Engineer: The target is a bacterial secretion system C-terminal sorting domain-containing protein: MYQNYPNPFNPSTTLRYSIPKESVVKLKIYNLLGKEVASLVNNSQPAGVYKYSFDGSNLSSGIYFIYLQAGDFVQTRKMTLLK

The starting binder is a nanobody, numbered sequentially along its chain: EVQLVESGGGLVQAGGSLRLSCAASGFTYSILTTYWYRQAPGKEREWVAAIDIKGRTDYADSVKGRFTISRDNSKNTVYLQMNSLKPEDTAVYYCNVVEEGRYGNVRWYWGQGTQVTVSS

How does it sit?

Analyst: Every structure and binding effect here is computed, not measured. The binder's Thr33, Tyr35 and Trp47 hydrogen-bond to the backbone of a target loop at Leu32 and Leu33. Its own Leu32, Thr33, Val98 and Val106 gather around the target's Phe65. CDR3 follows the target strand from Thr76 to Lys78, where binder Glu100 forms a salt bridge.

Engineer: Suppose V98S goes into the binder. What happens to binding?

Analyst: It likely improves. In CDR3, Val98 rests against target Phe65, whereas the smaller serine only grazes it. Some neighbouring contacts fade, but the binder's Leu32 gains the target's Leu32, and its Val106 gains Arg77, so the extra room may let the interface settle. This design becomes the baseline.

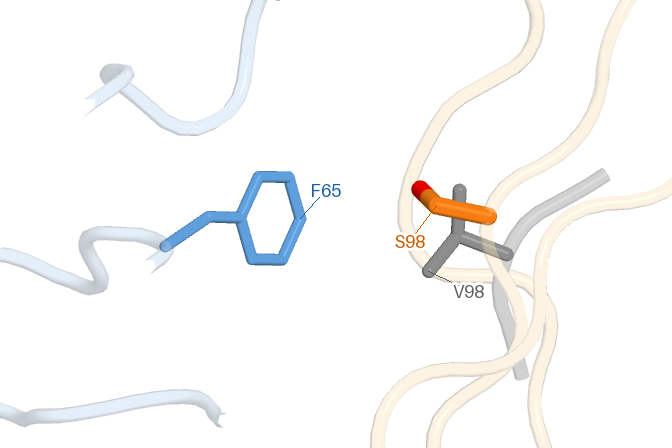
V98S beside target Phe65, with the old side chain gray, the new one orange and target residues blue. The close-ups each come from a single predicted structure, whose polar contacts are dashed; the description keeps to bonds found in a majority of the models.

Engineer: Does I53Y+Y103D compromise recognition of the target?

Analyst: No, predicted recognition improves, and both mutations stay. In CDR2, Ile53 has no lasting contact, while tyrosine reaches the target's hydrophobic Leu32 and Ile63. CDR3 position 103 keeps its backbone hydrogen bond to target Arg77. The added packing could explain the gain, though an acid near that arginine may also help.

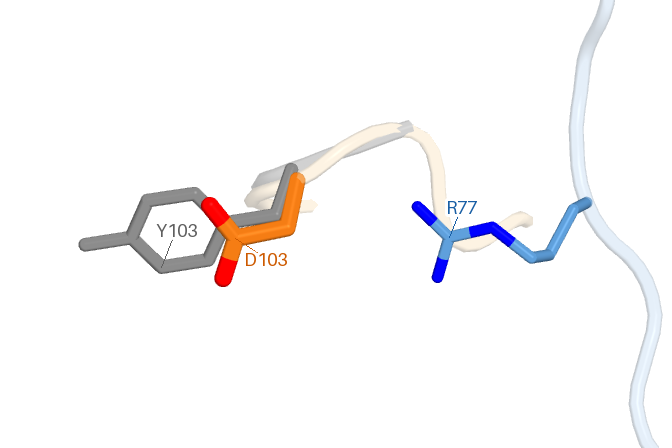
Y103D with target Arg77.

Engineer: Would L32I+Y59R bind any differently from the baseline?

Analyst: Yes, far more weakly in the prediction, with no reliable placement on the target. The binder's Leu32, in CDR1, normally nestles against target Leu32 and Phe65, while Tyr59 in CDR2 only brushes Lys35. Isoleucine's earlier branching may fit badly, or arginine may repel that lysine.

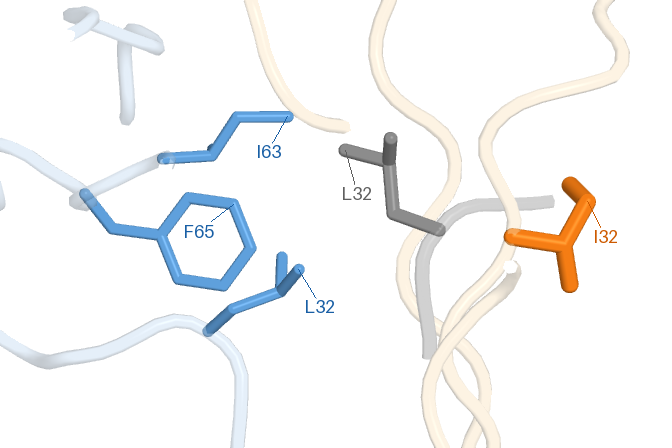
L32I laid onto the earlier design's pose, with target Leu32, Ile63 and Phe65.

Engineer: Does Y59K+D103E favour binding or disfavour it?

Analyst: Neither, the predictions suggest, so the baseline stands. Lysine gives up tyrosine's faint contact with target Lys35, and glutamate keeps the bond to Arg77. That bond uses the binder's backbone, which may be why side-chain length matters little.

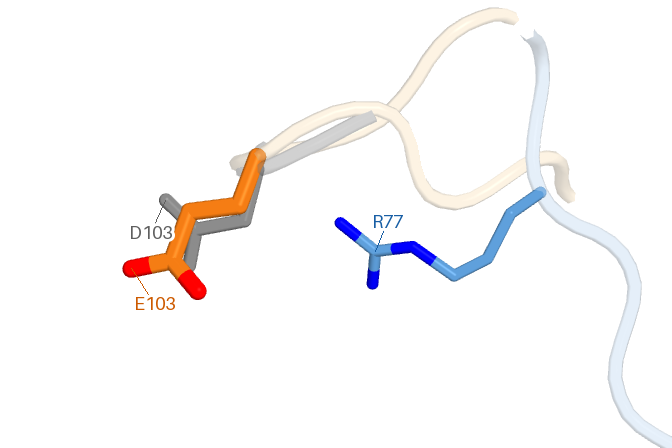
D103E with target Arg77.

Engineer: Might E100D+G101L+N105R be expected to bind more poorly?

Analyst: No, it is predicted to bind better, and all three CDR3 mutations carry forward. Asp100 keeps the salt bridge to target Lys78, and position 101 has no stable contact before or after. Arg105 trades asparagine's hydrogen bonds to target Gln75 and Arg77 for glancing contact, and binder Val106 leaves Arg77. These contacts don't explain the gain.

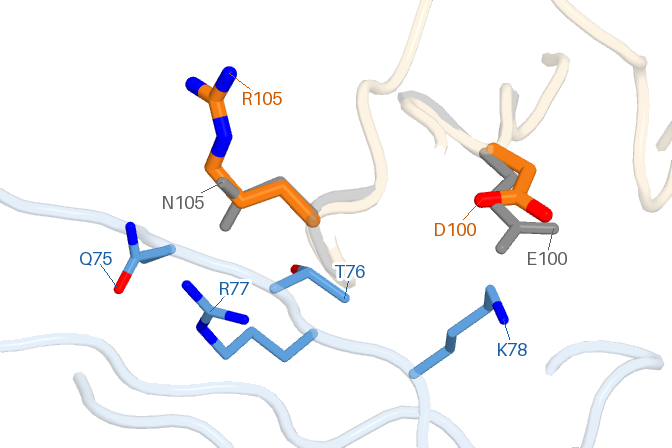
N105R and E100D with target Gln75, Thr76, Arg77 and Lys78.

Engineer: Does D100K bind more tightly than the baseline?

Analyst: No, it is predicted to bind far less tightly, and its placement becomes uncertain. Aspartate pairs with target Lys78, so lysine puts like charges together. As the only mutation, it gives good grounds to infer that this position needs an acid.

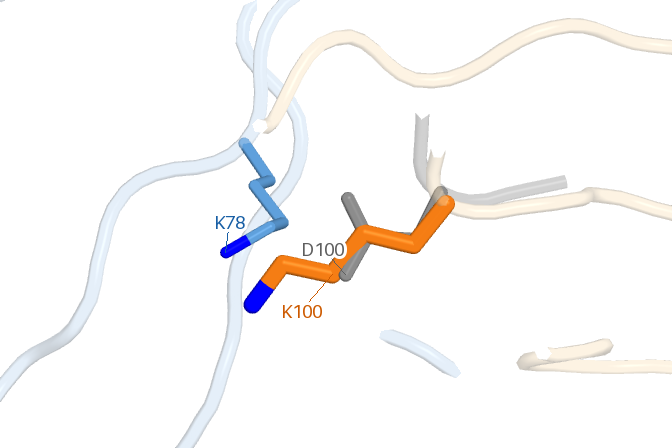
D100K laid onto the earlier design's pose, with target Lys78.

Engineer: What would introducing Y35W+V106S do to binding?

Analyst: It would probably weaken greatly. In CDR1, tryptophan still touches target Gly34 but loses tyrosine's contact with Leu33 and hydrogen bond to the Leu32 backbone. Ser106 keeps its backbone bond to target Thr76 and contact with Phe65, but lacks valine's packing against Thr76 and Lys78. New contacts, including binder Tyr37 bonding to Gly34, apparently cannot compensate.

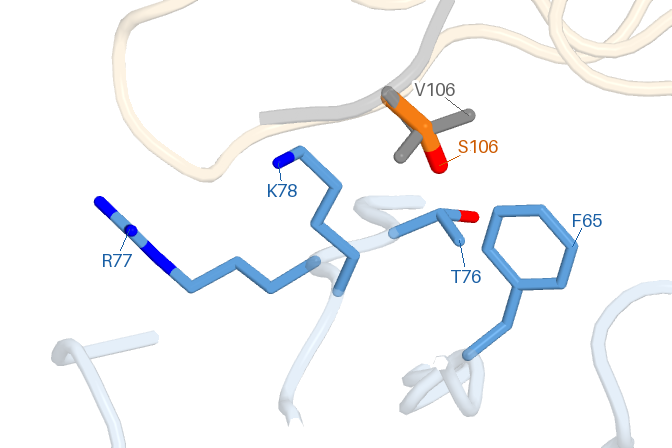
V106S with target Phe65, Thr76, Arg77 and Lys78.

Engineer: Is recognition compromised by T33Y+D100Y?

Analyst: Yes, severely, according to the prediction, which finds no dependable binding arrangement. The binder's Thr33 bonds to the target's Leu32 backbone and touches Leu33, where a large ring may not fit. Tyr100 also cannot form the salt bridge to Lys78, so either mutation could be responsible.

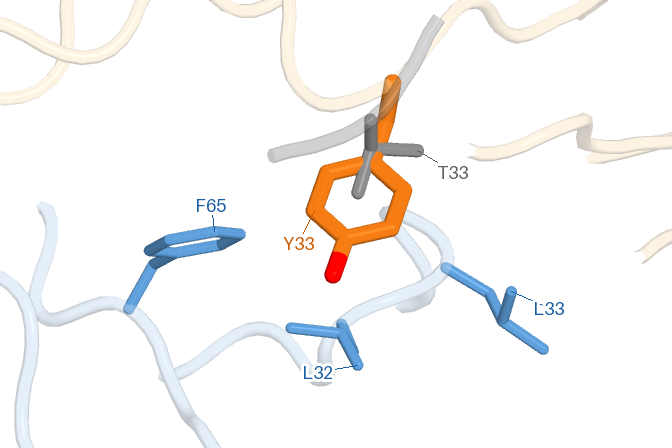
T33Y with target Leu32, Leu33 and Phe65.

Engineer: Would T33A+W108F change binding relative to the baseline?

Analyst: Yes, predicted binding is stronger, and this becomes the baseline. Ala33 loses threonine's hydrogen bond and only skims target Leu32. In CDR3, Phe108 still lies against target Phe65 and Thr76, without tryptophan's hydrogen bond to Thr76. Those bonds seem dispensable, and smaller side chains may fit more easily, but the contacts show no clear source of the gain.

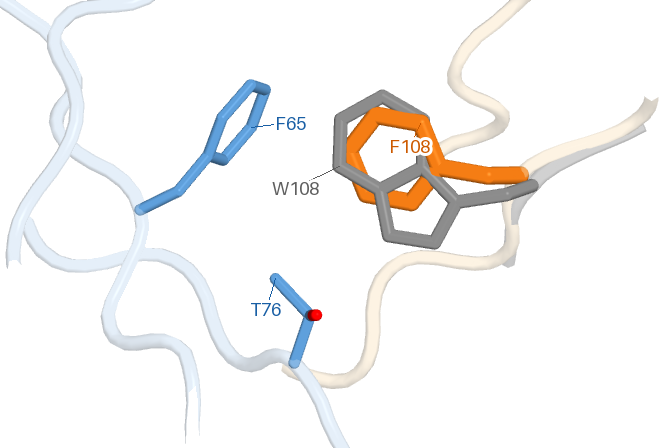
W108F with target Phe65 and Thr76.

Engineer: Is T57L+G104R favourable or unfavourable?

Analyst: Strongly unfavourable in the prediction. CDR2 position 57 hardly meets target Leu33 either way. Arg104 keeps glycine's backbone bond to target Lys78 and adds a hydrogen bond to Gln3, but the binder's Asp103 and Val106 lose their backbone bonds to Arg77 and Thr76, and its Asp58 leaves Leu33. A side chain at 104 may disturb how CDR3 lines up with the strand.

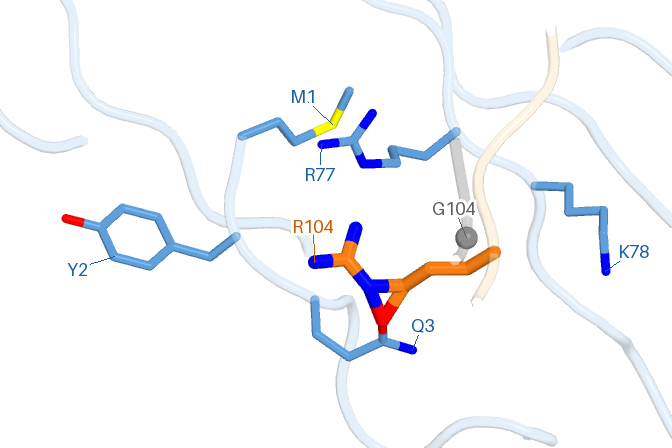
G104R with target Gln3, Arg77 and Lys78.

Engineer: Should we expect poorer binding from Y35R+R56W?

Analyst: Yes, much poorer binding is expected. Arg35 preserves the hydrogen bond to target Leu32 and contact with Leu33, but loses Gly34. CDR2 position 56 stays peripheral, and binder Asp58 loses target Leu33. Tyrosine's ring may matter as well as its hydrogen bond, though Trp56 could share the blame.

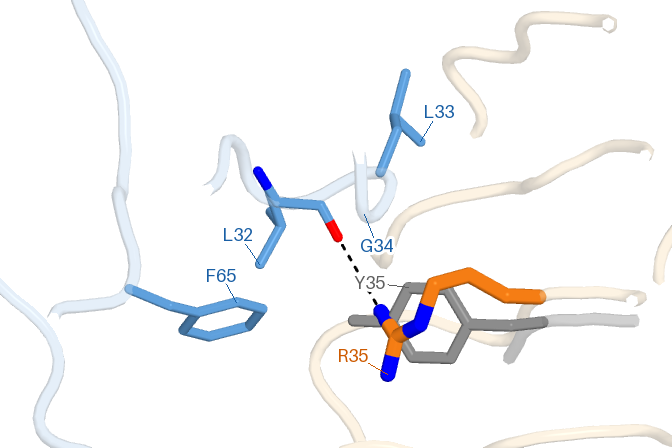
Y35R with target Leu32, Leu33, Gly34 and Phe65.

Engineer: Does D58Y hold the target more tightly than the baseline does?

Analyst: No, far less tightly, as modelled. In the baseline, this CDR2 aspartate touches target Leu33 and forms a salt bridge with Lys35. Tyrosine keeps only Leu33, while the binder's Leu32, Tyr35 and Trp47 also lose contacts with that target loop. The charge pair seems to help seat the whole patch.

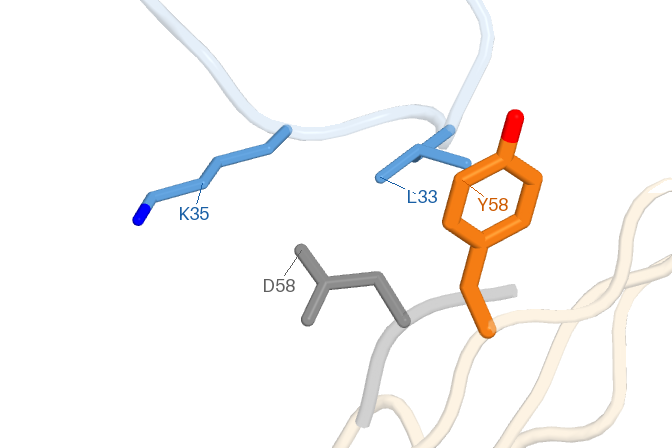
D58Y with target Leu33 and Lys35.

Engineer: Suppose we introduce Y35I+I51A+G104A. What happens?

Analyst: Predicted binding falls sharply. Ile35 touches target Leu33 but loses Gly34 and cannot supply the hydrogen bond to Leu32. CDR2 position 51 stays marginal, and Ala104 keeps the backbone bond to target Lys78. Losing tyrosine is the most visible cause, though alanine could also strain a loop that suits glycine.

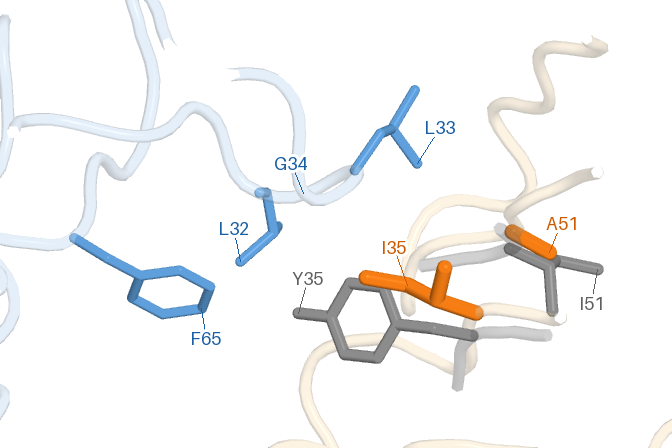
Y35I and I51A with target Leu32, Leu33, Gly34 and Phe65.

Engineer: Does D58T+D103W+G104E impair recognition?

Analyst: Yes, the predicted loss is large. Thr58 keeps target Leu33 but loses the salt bridge to Lys35, and Trp103 retains the backbone bond to Arg77. Glu104 adds contact with target Gln3 and a salt bridge to Lys78. A new charge pair apparently does not make up for the other changes.

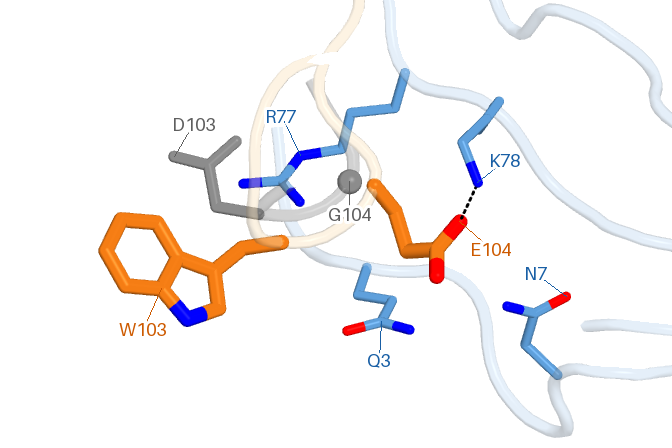
G104E and D103W with target Gln3, Arg77 and Lys78.

Engineer: Would S98D bind differently from the baseline?

Analyst: Yes, it is computed to bind far more weakly, with no trustworthy docked position. Ser98 lies at the edge of target Phe65. Both valine and serine are accommodated here, so the likely problem is burying a charge beside an aromatic ring.

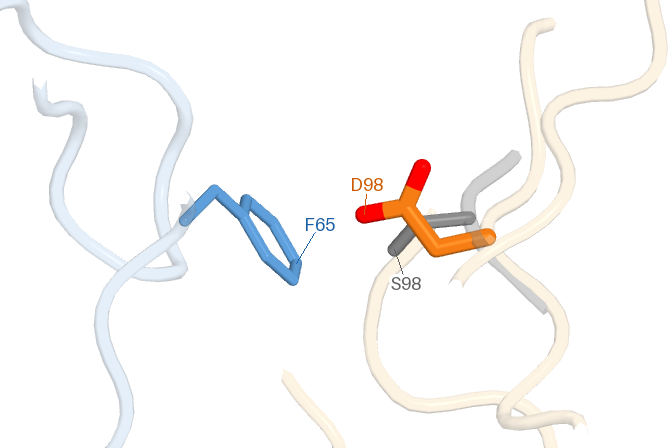
S98D with target Phe65.

Engineer: Does L32S+Y53F help binding or hinder it?

Analyst: It hinders predicted binding, plainly though not drastically. Serine keeps only a trace of the binder leucine's contact with target Leu32 and Phe65. Phe53 still meets target Leu32 and also reaches Ile63, so the lost hydrophobic bulk at 32 is the likelier cause.

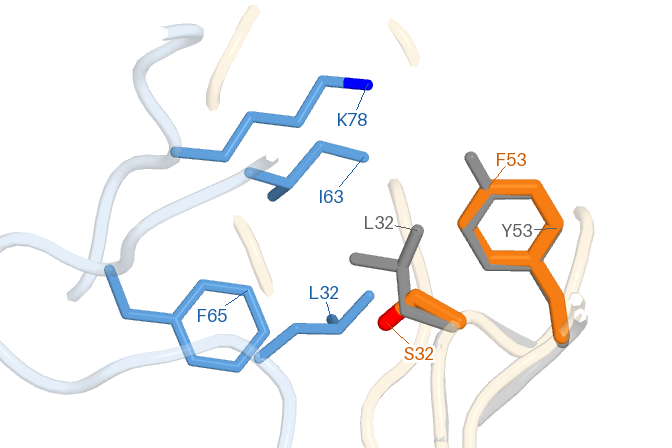
L32S and Y53F with target Leu32, Ile63, Phe65 and Lys78.

Engineer: Might L32W+D58E+G104H bind more poorly?

Analyst: Yes, much more poorly, in the prediction. Trp32 extends leucine's contacts to target Ile63 and Lys78, and His104 adds packing against Gln3 and Lys78. But Glu58 loses the salt bridge to target Lys35 despite keeping its charge, and binder Asp100 loses its packing against Lys78. Added bulk may displace the existing pairings, and reach may matter at 58 as well as charge.

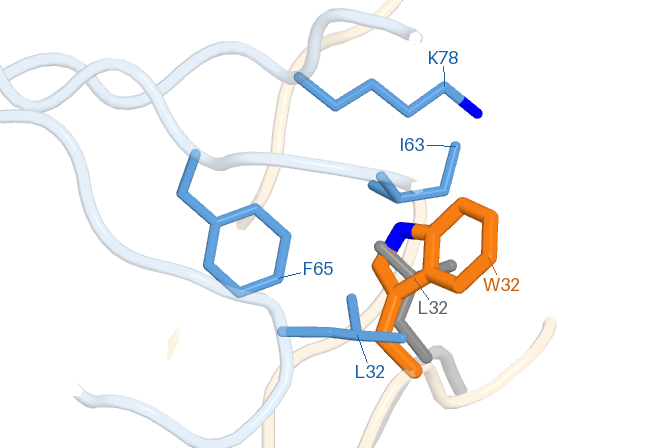
L32W with target Leu32, Ile63, Phe65 and Lys78.

Engineer: Is A50I+R105K a tighter binder than the baseline?

Analyst: No, it is predicted to be far weaker, and how it would sit is unclear. Ala50 in CDR2 lies directly against target Leu33, where isoleucine may be too large. Arg105 only skirts target Gln75, Thr76 and Arg77, and lysine keeps its charge, so crowding at 50 is the more plausible cause, though unproven.

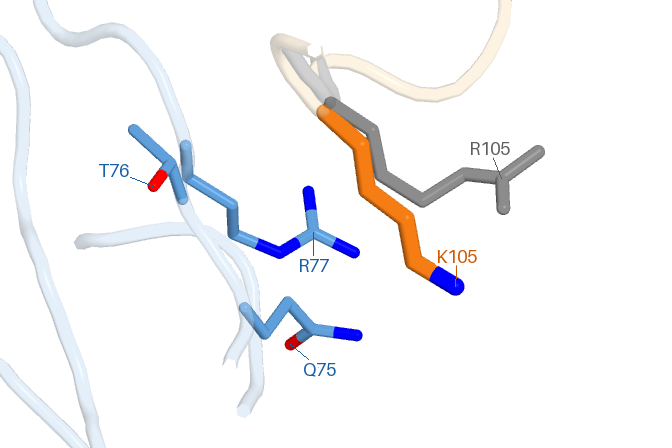
R105K with target Gln75, Thr76 and Arg77.

Engineer: Which design is best overall?

Analyst: The one carrying T33A+I53Y+V98S+E100D+G101L+Y103D+N105R+W108F. It is predicted to bind far better than the start, with a confidently modelled interface. Its sequence is: EVQLVESGGGLVQAGGSLRLSCAASGFTYSILATYWYRQAPGKEREWVAAIDYKGRTDYADSVKGRFTISRDNSKNTVYLQMNSLKPEDTAVYYCNVSEDLRDGRVRFYWGQGTQVTVSS

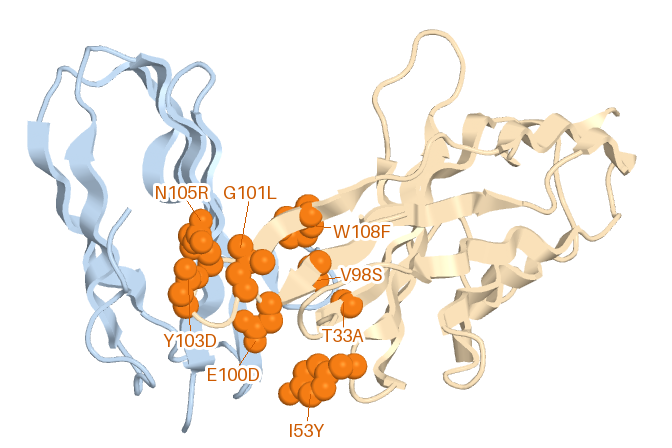
The final complex, with the target pale blue, the binder pale orange and side chains that differ from the start as orange spheres.

Engineer: So what does this target want from a binder?

Analyst: The predictions favour a close hydrophobic fit flanked by acids. Binder Asp58 pairs with target Lys35, and an acid at 100 pairs with Lys78; single mutations support both. Around the target's Leu32 to Lys35 loop, they favour the binder's Tyr35 and Trp47 for backbone hydrogen bonds, an aromatic ring at 53, and small residues at 33 and 50. Target Phe65 is best met by binder Leu32, Val106 and Phe108, with a small, uncharged residue at 98. Along the target's Thr76 to Lys78 strand, binder positions 103, 104 and 106 supply backbone bonds, with glycine favoured at 104.

The predictions argue against a positive charge at 100, an acid at 98, and replacing Asp58. Replacing the binder's Leu32, Tyr35 or Gly104, or enlarging 33 or 50, also looks risky, although those mutations always come with others. Extra contacts are a poor trade when they disturb the salt bridges or backbone pairing.